# Side-chain swaps in a nanobody modelled against a bacterial GAF domain-containing protein

Target, a bacterial GAF domain-containing protein: MFTIDIDPTASLEDSYQELNAQLAALLSGERDLICNAAQFSAFVMQTIPDLNWSGFYFAHNEELVLGPYMGKVACTRIPFGRGVCGETAKTQHTQRIEDVHAFSGHIACDADSASELVMPVVSEGKLIGVFDIDSPKVGRFSEVDQEGLEAFVETFVKATDFTWSL

Starting nanobody, numbered sequentially rather than by an antibody scheme: QVQLVESGGGLVQAGGSLRLSCTASGYIGSIQSSAWYRQAPGKERELVAAIYGSGRTYYADSVKGRFTISRDNTKNTVSLQMDSLKPEDTAVYYCNAFIRLTGRQYAESFWGQGTQVTVSS

Computed backbone of the complex, before any changes:
Amino acid sequence: MFTIDIDPTASLEDSYQELNAQLAALLSGERDLICNAAQFSAFVMQTIPDLNWSGFYFAHNEELVLGPYMGKVACTRIPFGRGVCGETAKTQHTQRIEDVHAFSGHIACDADSASELVMPVVSEGKLIGVFDIDSPKVGRFSEVDQEGLEAFVETFVKATDFTWSL
Amino acid sequence: QVQLVESGGGLVQAGGSLRLSCTASGYIGSIQSSAWYRQAPGKERELVAAIYGSGRTYYADSVKGRFTISRDNTKNTVSLQMDSLKPEDTAVYYCNAFIRLTGRQYAESFWGQGTQVTVSS
């Protein structure tokens, strides 16, 4: 059983660095996409406070398809360019949304989300999908949170083989 | 076709009360979450209050204890009770809602056109 240790006296930046090292250890020795995506989603839900969603959508034919996640039942498919997740897939730039109601022309899959951070998952220049986290708190995600979580996604990508063979 | 229509705005003296309503019409499956925004002259639009799917609420610090957001899902209505009004509450108030249309898997964002609230001293 893996034990995750968080130093409550560390700065937020140092906490993300330490958690990223623990994430790398957690994913070490396993390269399966589904396994690592499930563990990553659980790790983020367990270690990052105030989340109601943590999960992947995988890119397929100009739409995002629901992957491994932690949270309530959700949208199964999101077109590119729709919602925060679809915008992230379209632009391949992280979307950090302070208030979901202010995000124009968009969709929601969980009625209790107030803020959202969605990061593109790119391997060798190819969009694999997006990693999506939601919080019930307005303004939950700072620039430091974004940088730390982007580093987690890099660790996940390095640990994972993105072939679809079983 | 969905419309959000705000009502209940107007002129009121400081210390008074108003109740804003926002009613959704069209092929509504469900309203998943709703919010009230306001925009004063020369200022950016700001979030005032929100009510989420579970019934959990949010209030901006400037209105806590004075404003109450509520909903009536049988009437597809979200309301903002505004008590102890101050001149600085003067603004156009906008309703926003995430609405899942009949036959849709996800909710989409809709805005009303706004209603003026003016608080005189």
């Amino acid at each position: 059983m893996f034990t995750i240790d968080i130093d409550p006296t560390a700065s937020l930046e140092d906490s993300y660095q330490e958690l990223n090292a623990q994430l790398a250890a957690l994913l070490s020795g396993e390269r399966d996409l589904i396994c690592n995506a499930a563990q990553f989603s659980a790790f983020v839900m367990q270690t990052i406070p105030d989340l109601n969603w943590s999960g992947f959508y995988f890119a397929h034919n100009e739409e995002l398809v629901l992957g491994p996640y932690m949270g309530k039942v959700a949208c199964t498919r999101i077109p590119f360019g729709r919602g925060v997740c679809g915008e992230t897939a379209k632009t391949q730039h992280t979307q950090r949304i302070e208030d979901v109601h202010a995000f124009s022309g968009h969709i929601a899959c969980d009625a209790d989300s107030a803020s959202e951070l969605v990061m593109p998952v790119v391997s060798e220049g190819k969009l694999i999908g997006v990693f999506d986290i939601d919080s019930p708190k307005v303004g939950r995600f700072s620039e430091v949170d974004q940088e730390g979580l982007e580093a987690f996604v890099e660790t996940f990508v390095k640990a994972t083989d993105f072939t679809w063979s079983l | 076709q969905v419309q959000l229509v705000e009502s209940g705005g107007g002129l009121v003296q400081a210390g008074g009360s108003l109740r804003l309503s926002c009613t959704a019409s069209g092929y509504i499956g469900s309203i998943q979450s709703s919010a009230w925004y306001r925009q004063a002259p020369g200022k950016e639009r700001e979030l005032v209050a929100a009510i989420y799917g579970s019934g959990r609420t949010y209030y901006a610090d400037s209105v806590k204890g004075r404003f109450t957001i509520s909903r009536d899902n049988t009437k597809n209505t979200v309301s903002l009770q505004m008590d102890s009004l101050k001149p600085e509450d003067t603004a156009v108030y906008y309703c926003n809602a995430f609405i899942r249309l009949t036959g849709r898997q996800y909710a989409e964002s809709f805005w009303g056109q706004g209603t003026q609230v003016t608080v005189s001293s």

All structures and binding outcomes here were predicted by computation, and none was measured.

## Round 1: p.Tyr58Met/p.Asn96Arg

Binder Tyr58, in CDR2, rested against target Val138, while Asn96, in CDR3, lay against target His101 and hydrogen-bonded to it. Swapping them for methionine and arginine likely disfavored complex formation by a wide margin. The variant could not be placed reliably on the target. A long, charged arginine may have crowded the histidine, although the loss of the Tyr58 ring could also have been responsible.

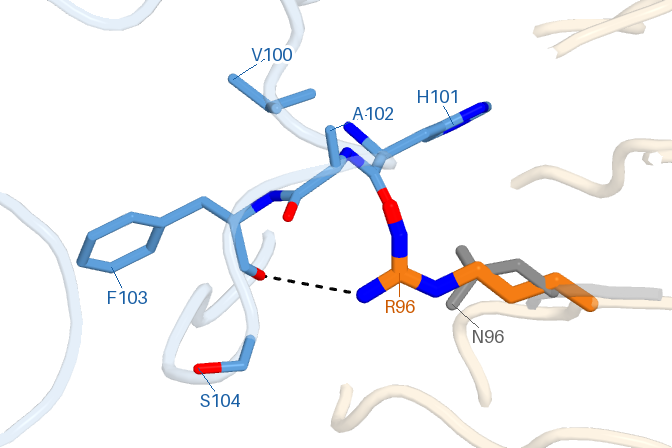
The p.Asn96Arg swap near target Val100, His101 and Ala102, with the old side chain gray, the new one orange and target residues blue. Throughout, dashed lines are the polar contacts of just the one model drawn; the discussion ignores those that don't recur across predictions.

## Round 2: p.Ser34Tyr

Binder Ser34, in CDR1, only grazed target His101. Tyrosine in its place was predicted to weaken binding greatly, and no dependable binding arrangement emerged. So faint an original contact did not explain the loss; the large ring may have disturbed the nanobody's own packing.

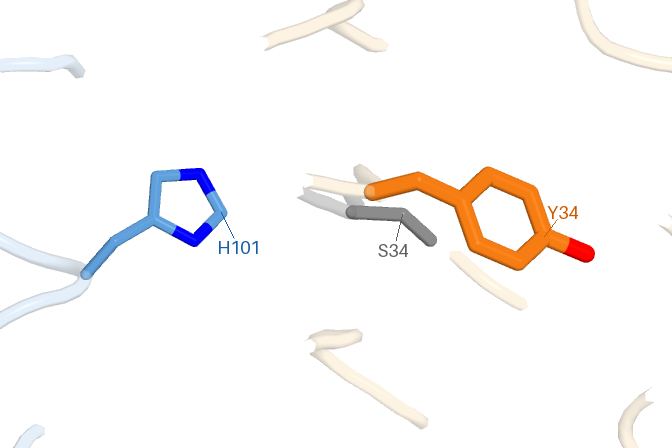
The p.Ser34Tyr swap beside target His101.

## Round 3: p.Gly53Arg/p.Tyr106Phe

The backbone of binder Gly53, in CDR2, hydrogen-bonded to target Ala111 and Asp112. Binder Tyr106, in CDR3, leaned on target Cys75 and Ile107 and hydrogen-bonded to Arg82. The complex bearing both swaps was likely far looser than with the running best, and its geometry was uncertain. Arginine added bulk where the two main chains met, and phenylalanine removed a hydroxyl, but their effects could not be separated.

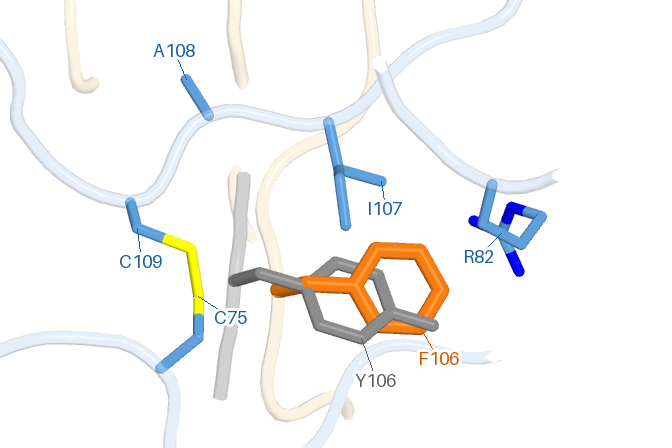
The p.Tyr106Phe swap, laid onto the earlier design's pose, with target Cys75, Arg82 and Ile107.

## Round 4: p.Gln32Asp/p.Tyr106Ala

Binder Gln32, in CDR1, touched target Ala111, and Tyr106 still engaged target Cys75, Ile107 and Arg82. The prediction for this pair was enhanced binding, and the variant became the running best.

Asp32 kept the contact with target Ala111, whereas Ala106 merely brushed target Cys75, Ile107, Ala108 and Cys109. Binder Gln105 gained a hydrogen bond to the backbone of target Thr76, and binder Glu108 lost its salt bridge to target Arg82. A small shift in CDR3 may have helped, but neither swap could be credited alone.

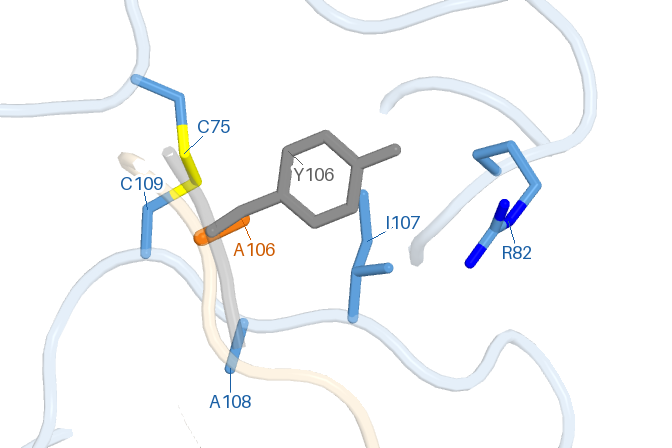
The p.Tyr106Ala swap near target Cys75, Arg82 and Ile107.

## Round 5: p.Gly53His

This round changed only binder Gly53, the backbone partner of target Ala111 and Asp112. All told, the histidine variant was expected to bind much more weakly, and it found no well-defined position on the target. Glycine permits close approach and unusual backbone angles, either of which an added side chain could have prevented.

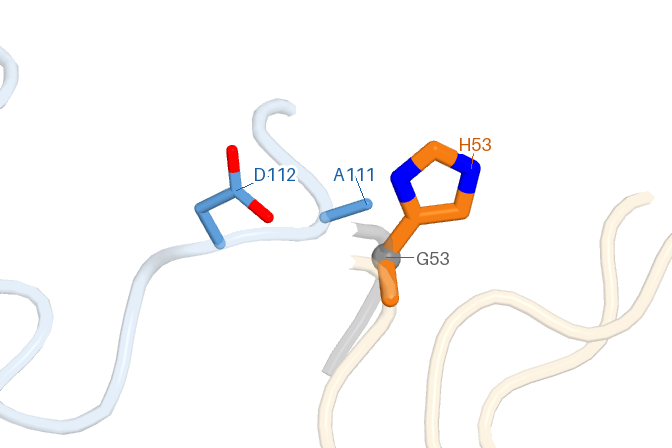
The p.Gly53His swap beside target Ala111 and Asp112.

## Round 6: p.Ala106Trp

Binder Ala106 made only glancing contact with target Cys75, Ile107, Ala108 and Cys109. Replacing it with tryptophan likely favored complex formation, and this design was carried forward, with Asp32, as the running best.

The indole settled against target Cys75, Pro79 and Ile107, a largely nonpolar patch that it probably covered better than a methyl group could. Size alone was an incomplete explanation, since the earlier move from tyrosine to alanine had been part of a predicted gain. Tyrosine, however, had not rested on target Pro79.

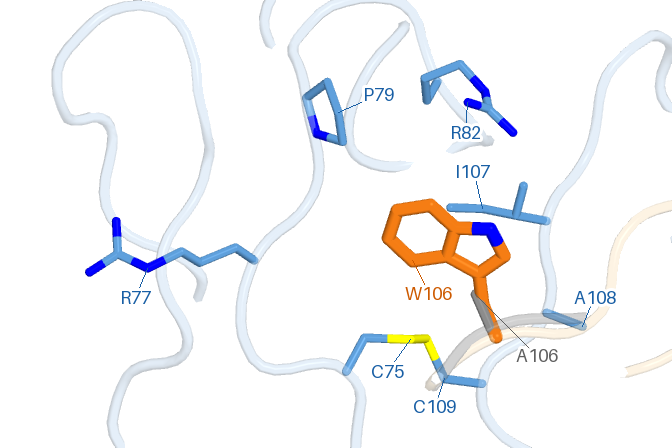
The p.Ala106Trp swap with target Cys75, Pro79 and Ile107.

## Round 7: p.Arg56Pro/p.Phe98Leu

Binder Arg56, in CDR2, hydrogen-bonded to the backbones of target Asp112 and Pro136 and lay along the latter. Binder Phe98, in CDR3, nestled among target Val100, His101, His106, Ile107 and Ala108. Together, the swaps weakened predicted binding.

Pro56, which cannot donate hydrogen bonds, was left just within reach of target Asp112, and Leu98 retained only the two target histidines. Either loss could have accounted for the decline.

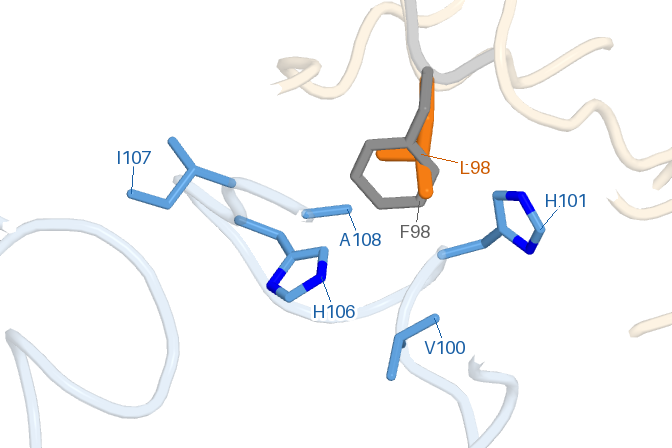
The p.Phe98Leu swap among target Val100, His101, His106, Ile107 and Ala108.

## Round 8: p.Gly53Tyr/p.Phe98Tyr

These swaps added a ring at binder Gly53, next to target Ala111 and Asp112, and a hydroxyl to Phe98, in the hollow between target Val100 and Ala108. The resulting complex was likely much looser than with the running best, and no trustworthy model of it was obtained. Given round 5, bulk at position 53 was a plausible cause, which left the hydroxyl's effect unknown.

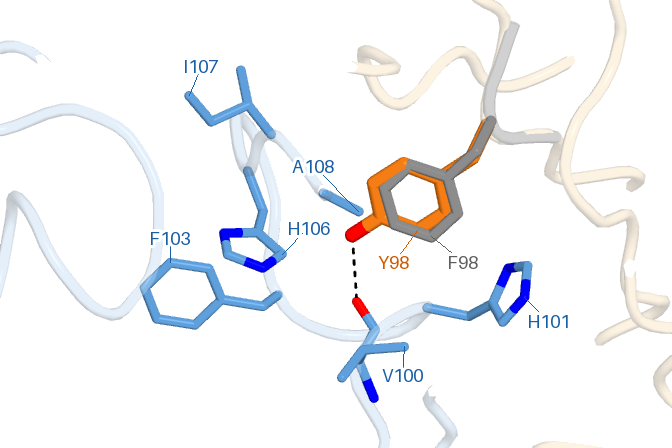
The p.Phe98Tyr swap near target Val100, His101, His106 and Ile107.

## Round 9: p.Tyr52Gly

Binder Tyr52, in CDR2, spanned target Asp112, Ser113 and Ala114. With glycine there, the prediction was sharply reduced binding.

Gly52 scarcely reached target Ala111 and Asp112. Binder Arg56 also lost both hydrogen bonds to the target backbone, and binder Ser109 lost its main-chain bond to target His106. The ring thus appeared both to cover target surface and to keep other contacts aligned.

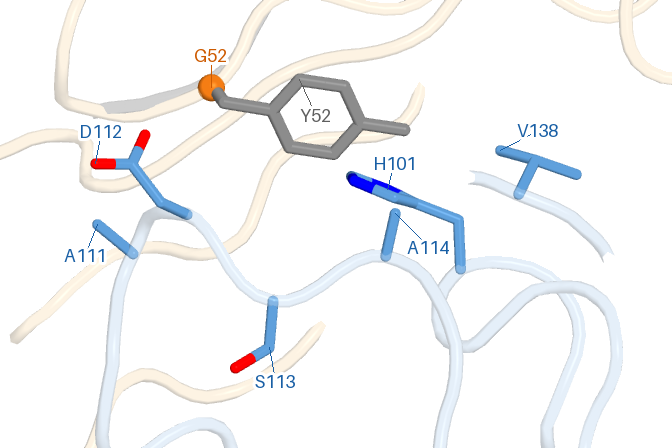
The p.Tyr52Gly swap with target Asp112, Ser113 and Ala114.

## Round 10: p.Ser33Thr

Binder Ser33, in CDR1, hydrogen-bonded to target His101. Overall, the threonine variant was computed to bind far more weakly, and its placement was unresolved. Threonine keeps the hydroxyl and adds only a methyl group, which suggested little spare room beside the histidine or a strict requirement on the hydroxyl's direction.

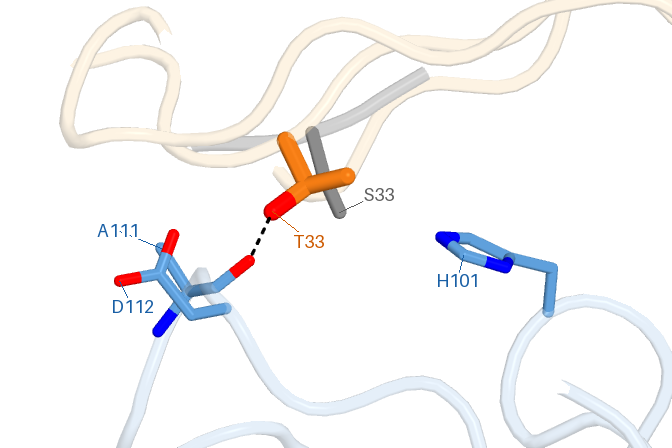
The p.Ser33Thr swap near target His101, Ala111 and Asp112.

## Round 11: p.Tyr52Thr/p.Asn96Thr

Threonine replaced both binder Tyr52, which covered target Asp112 to Ala114, and Asn96, which hydrogen-bonded to target His101. The combination likely disfavored complex formation strongly.

Thr52 contacted only target Asp112, and Thr96 touched target His101 without the hydrogen bond. Binder Arg56 again lost its bonds to the target backbone, although framework Leu47 gained contact with target Asp99. The resemblance to round 9 pointed toward the missing ring, without excluding a cost at position 96.

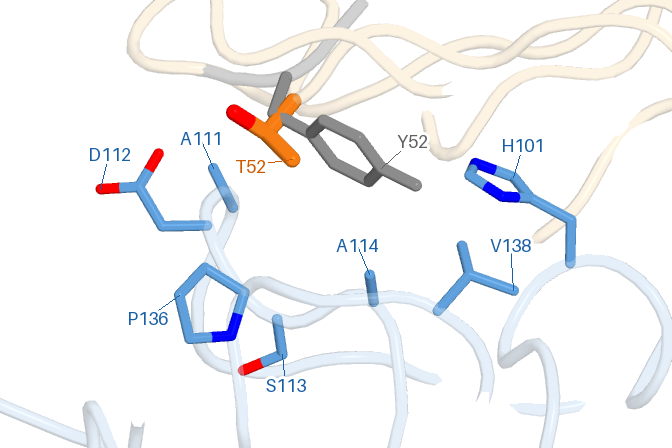
The p.Tyr52Thr swap with target Asp112, Ser113, Ala114 and Pro136.

## Round 12: p.Ala35Tyr/p.Ser109Gln

Binder Ala35, in CDR1, sat against target His101, and Ser109, in CDR3, shared a main-chain hydrogen bond with target His106. Enlarging both was predicted to weaken binding severely, and the binder adopted no convincing orientation. A tyrosine may not have fitted where a methyl group already met the target, though glutamine could have contributed.

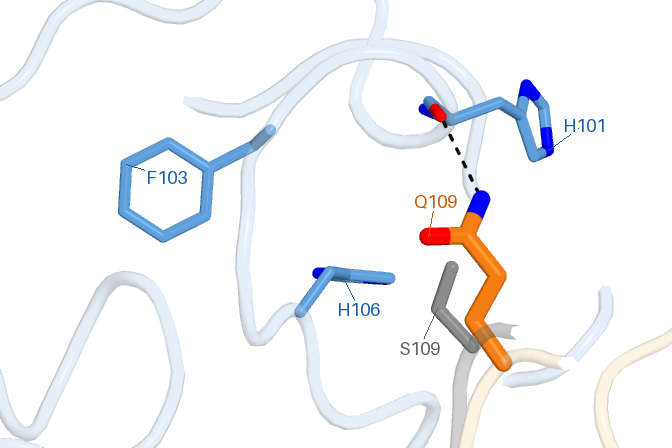
The p.Ser109Gln swap near target His101, Phe103 and His106.

## Round 13: p.Gly53Leu/p.Phe98Met

This round returned to binder Gly53, bonded to target Ala111 and Asp112, and Phe98, which touched target Val100, His101 and His106 to Ala108. With leucine and methionine, the complex was likely far looser than with the running best.

Leu53 rested on target Ala111 but made neither backbone hydrogen bond, and Met98 lost target Val100. Binder Tyr52 parted from target Ser113, and binder Gln105 from target Thr76. Binder Glu108 regained its salt bridge to target Arg82, apparently too little to compensate. The lost bonds fitted a need for glycine at position 53, although methionine's share was unknown.

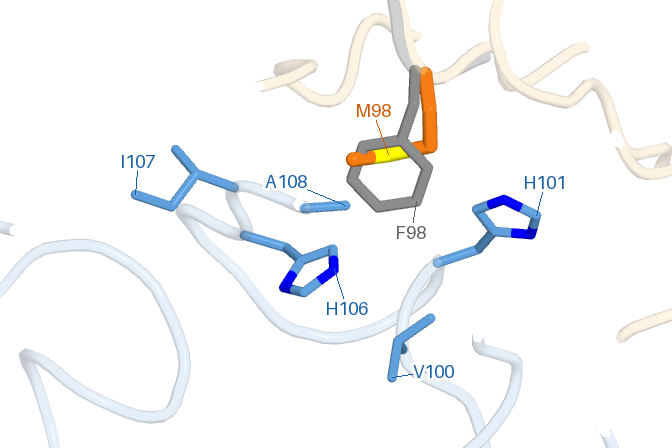
The p.Phe98Met swap among target Val100, His101, His106, Ile107 and Ala108.

## Round 14: p.Trp106Asp

Binder Trp106 covered target Cys75, Pro79 and Ile107. For aspartate, the prediction was reduced binding. Asp106 kept only target Ile107 and formed no salt bridge with the nearby target Arg82. A short, charged side chain was probably a poor match for this nonpolar patch.

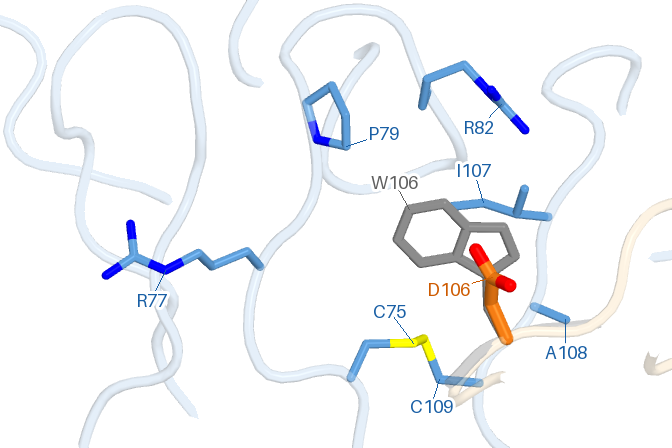
The p.Trp106Asp swap with target Cys75, Pro79, Arg82 and Ile107.

## Round 15: p.Ala35His

Binder Ala35, in contact with target His101, was this time changed alone. On balance, the histidine variant was expected to bind much more weakly, and it could not be positioned with any assurance. Together with round 12, this suggested that the space against target His101 could not hold a ring.

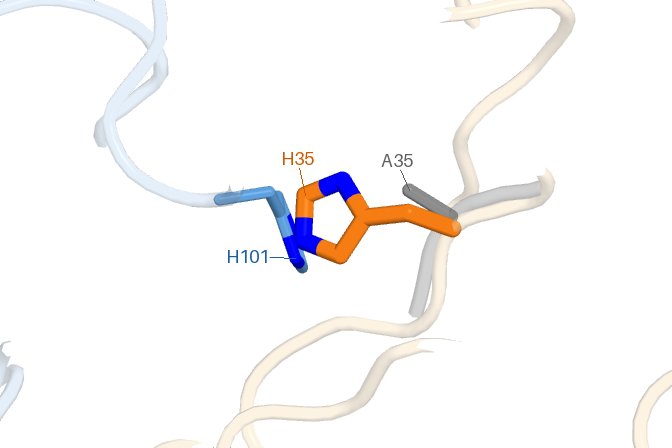
The p.Ala35His swap, laid onto the earlier design's pose, beside target His101.

## Round 16: p.Tyr52Trp/p.Phe98Tyr

Both swaps enlarged aromatic binder residues: Tyr52, over target Asp112 to Ala114, and Phe98, against target Val100, His101 and His106 to Ala108. The pair likely disfavored complex formation to a large degree.

Trp52 reached target His101 and Val138 but left Ser113. Tyr98 hydrogen-bonded to the backbone of target Val100 but left His106. Binder Asn96 lost its hydrogen bond to target His101, so one or both larger side chains may have upset the fit around that histidine despite the added contacts.

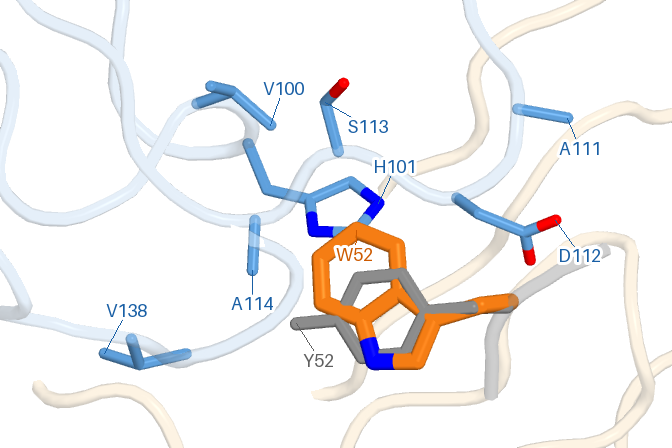
The p.Tyr52Trp swap with target His101, Asp112, Ala114 and Val138.

## Round 17: p.Ala107Ser

Binder Ala107, in CDR3, formed a main-chain hydrogen bond with target Ala108. Serine left predicted binding essentially unchanged, and the running best was retained.

Ser107 kept that bond and added another to the same target backbone, while the salt bridge from binder Glu108 to target Arg82 reappeared. These polar contacts may have only repaid the cost of displacing water.

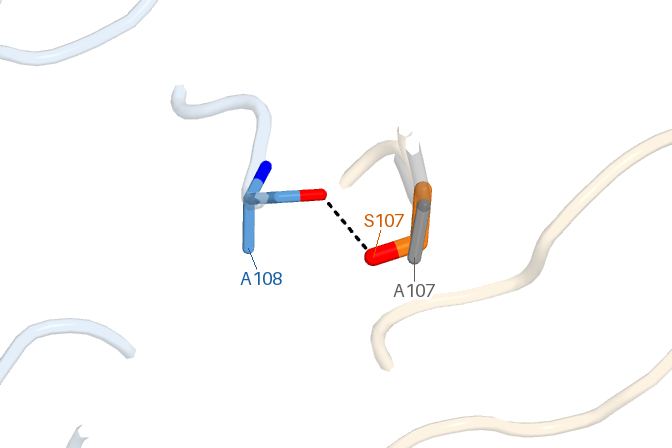
The p.Ala107Ser swap beside target Ala108.

## Round 18: p.Asp32Glu

Binder Asp32 lay against target Ala111. The complex bearing glutamate was likely about as tight as with the running best, and the swap was not adopted.

Glu32 only skimmed target Ala111, and binder Ser109 lost its main-chain bond to target His106. Both seemed to matter little here, and the position tolerated either acidic side chain.

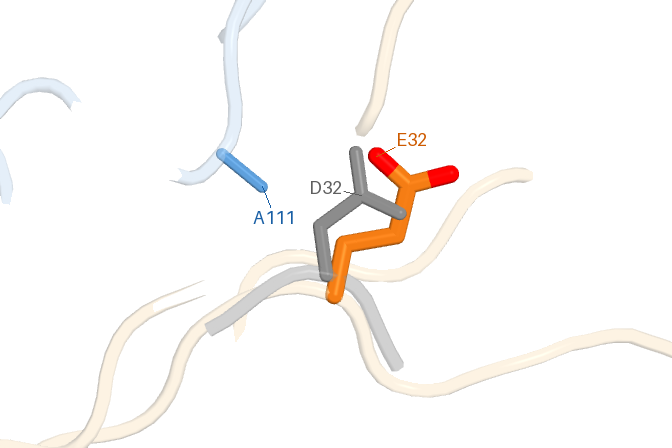
The p.Asp32Glu swap beside target Ala111.

## Final design and target preferences

The best design overall came from round 6 and differed from the start by p.Gln32Asp/p.Tyr106Trp. It was predicted to bind far better than the starting nanobody, with moderate confidence in the modelled interface.

Final sequence: QVQLVESGGGLVQAGGSLRLSCTASGYIGSIDSSAWYRQAPGKERELVAAIYGSGRTYYADSVKGRFTISRDNTKNTVSLQMDSLKPEDTAVYYCNAFIRLTGRQWAESFWGQGTQVTVSS

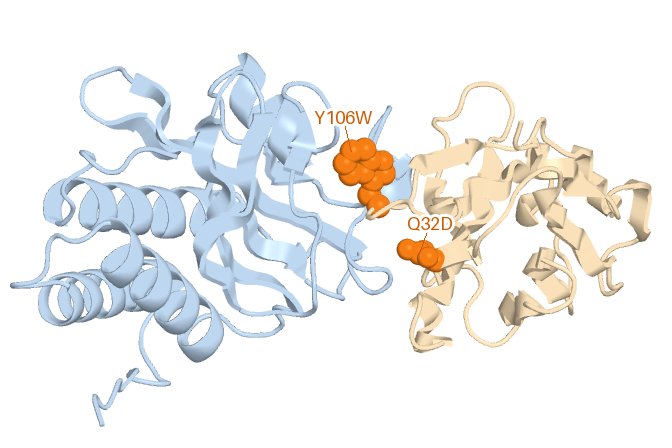
The whole final complex, with the target pale blue, the binder pale orange and the side chains that differ from the start as orange spheres.

Around target His101, the predictions favored a close fit of small and hydrogen-bonding side chains: binder Ser33, Ala35 and Asn96, with Ser34 alongside. Single enlargements at positions 33, 34 and 35 were all strongly disfavored. Binder Phe98 bridged this histidine and the target's His106 to Ala108 loop, although it, like Asn96, Arg56, Tyr58 and Ser109, was only ever changed alongside another residue. Framework Tyr37, never varied, contacted target Asp99, His101 and Ala102.

Along target Ala111 to Ala114, the predictions favored the tyrosine ring at binder position 52 and glycine at 53, with Ser54 and Arg56 supplying further hydrogen bonds to target Asp112. At target Cys75, Pro79 and Ile107, they favored a broad, nonpolar tryptophan at binder position 106 over alanine or aspartate. Binder position 32 accepted aspartate or glutamate, and position 107 alanine or serine.

The predictions argued against adding bulk beside target His101, placing a side chain at binder position 53, removing the ring at 52, or counting on an extra hydrogen bond or the salt bridge to target Arg82 to tighten the complex.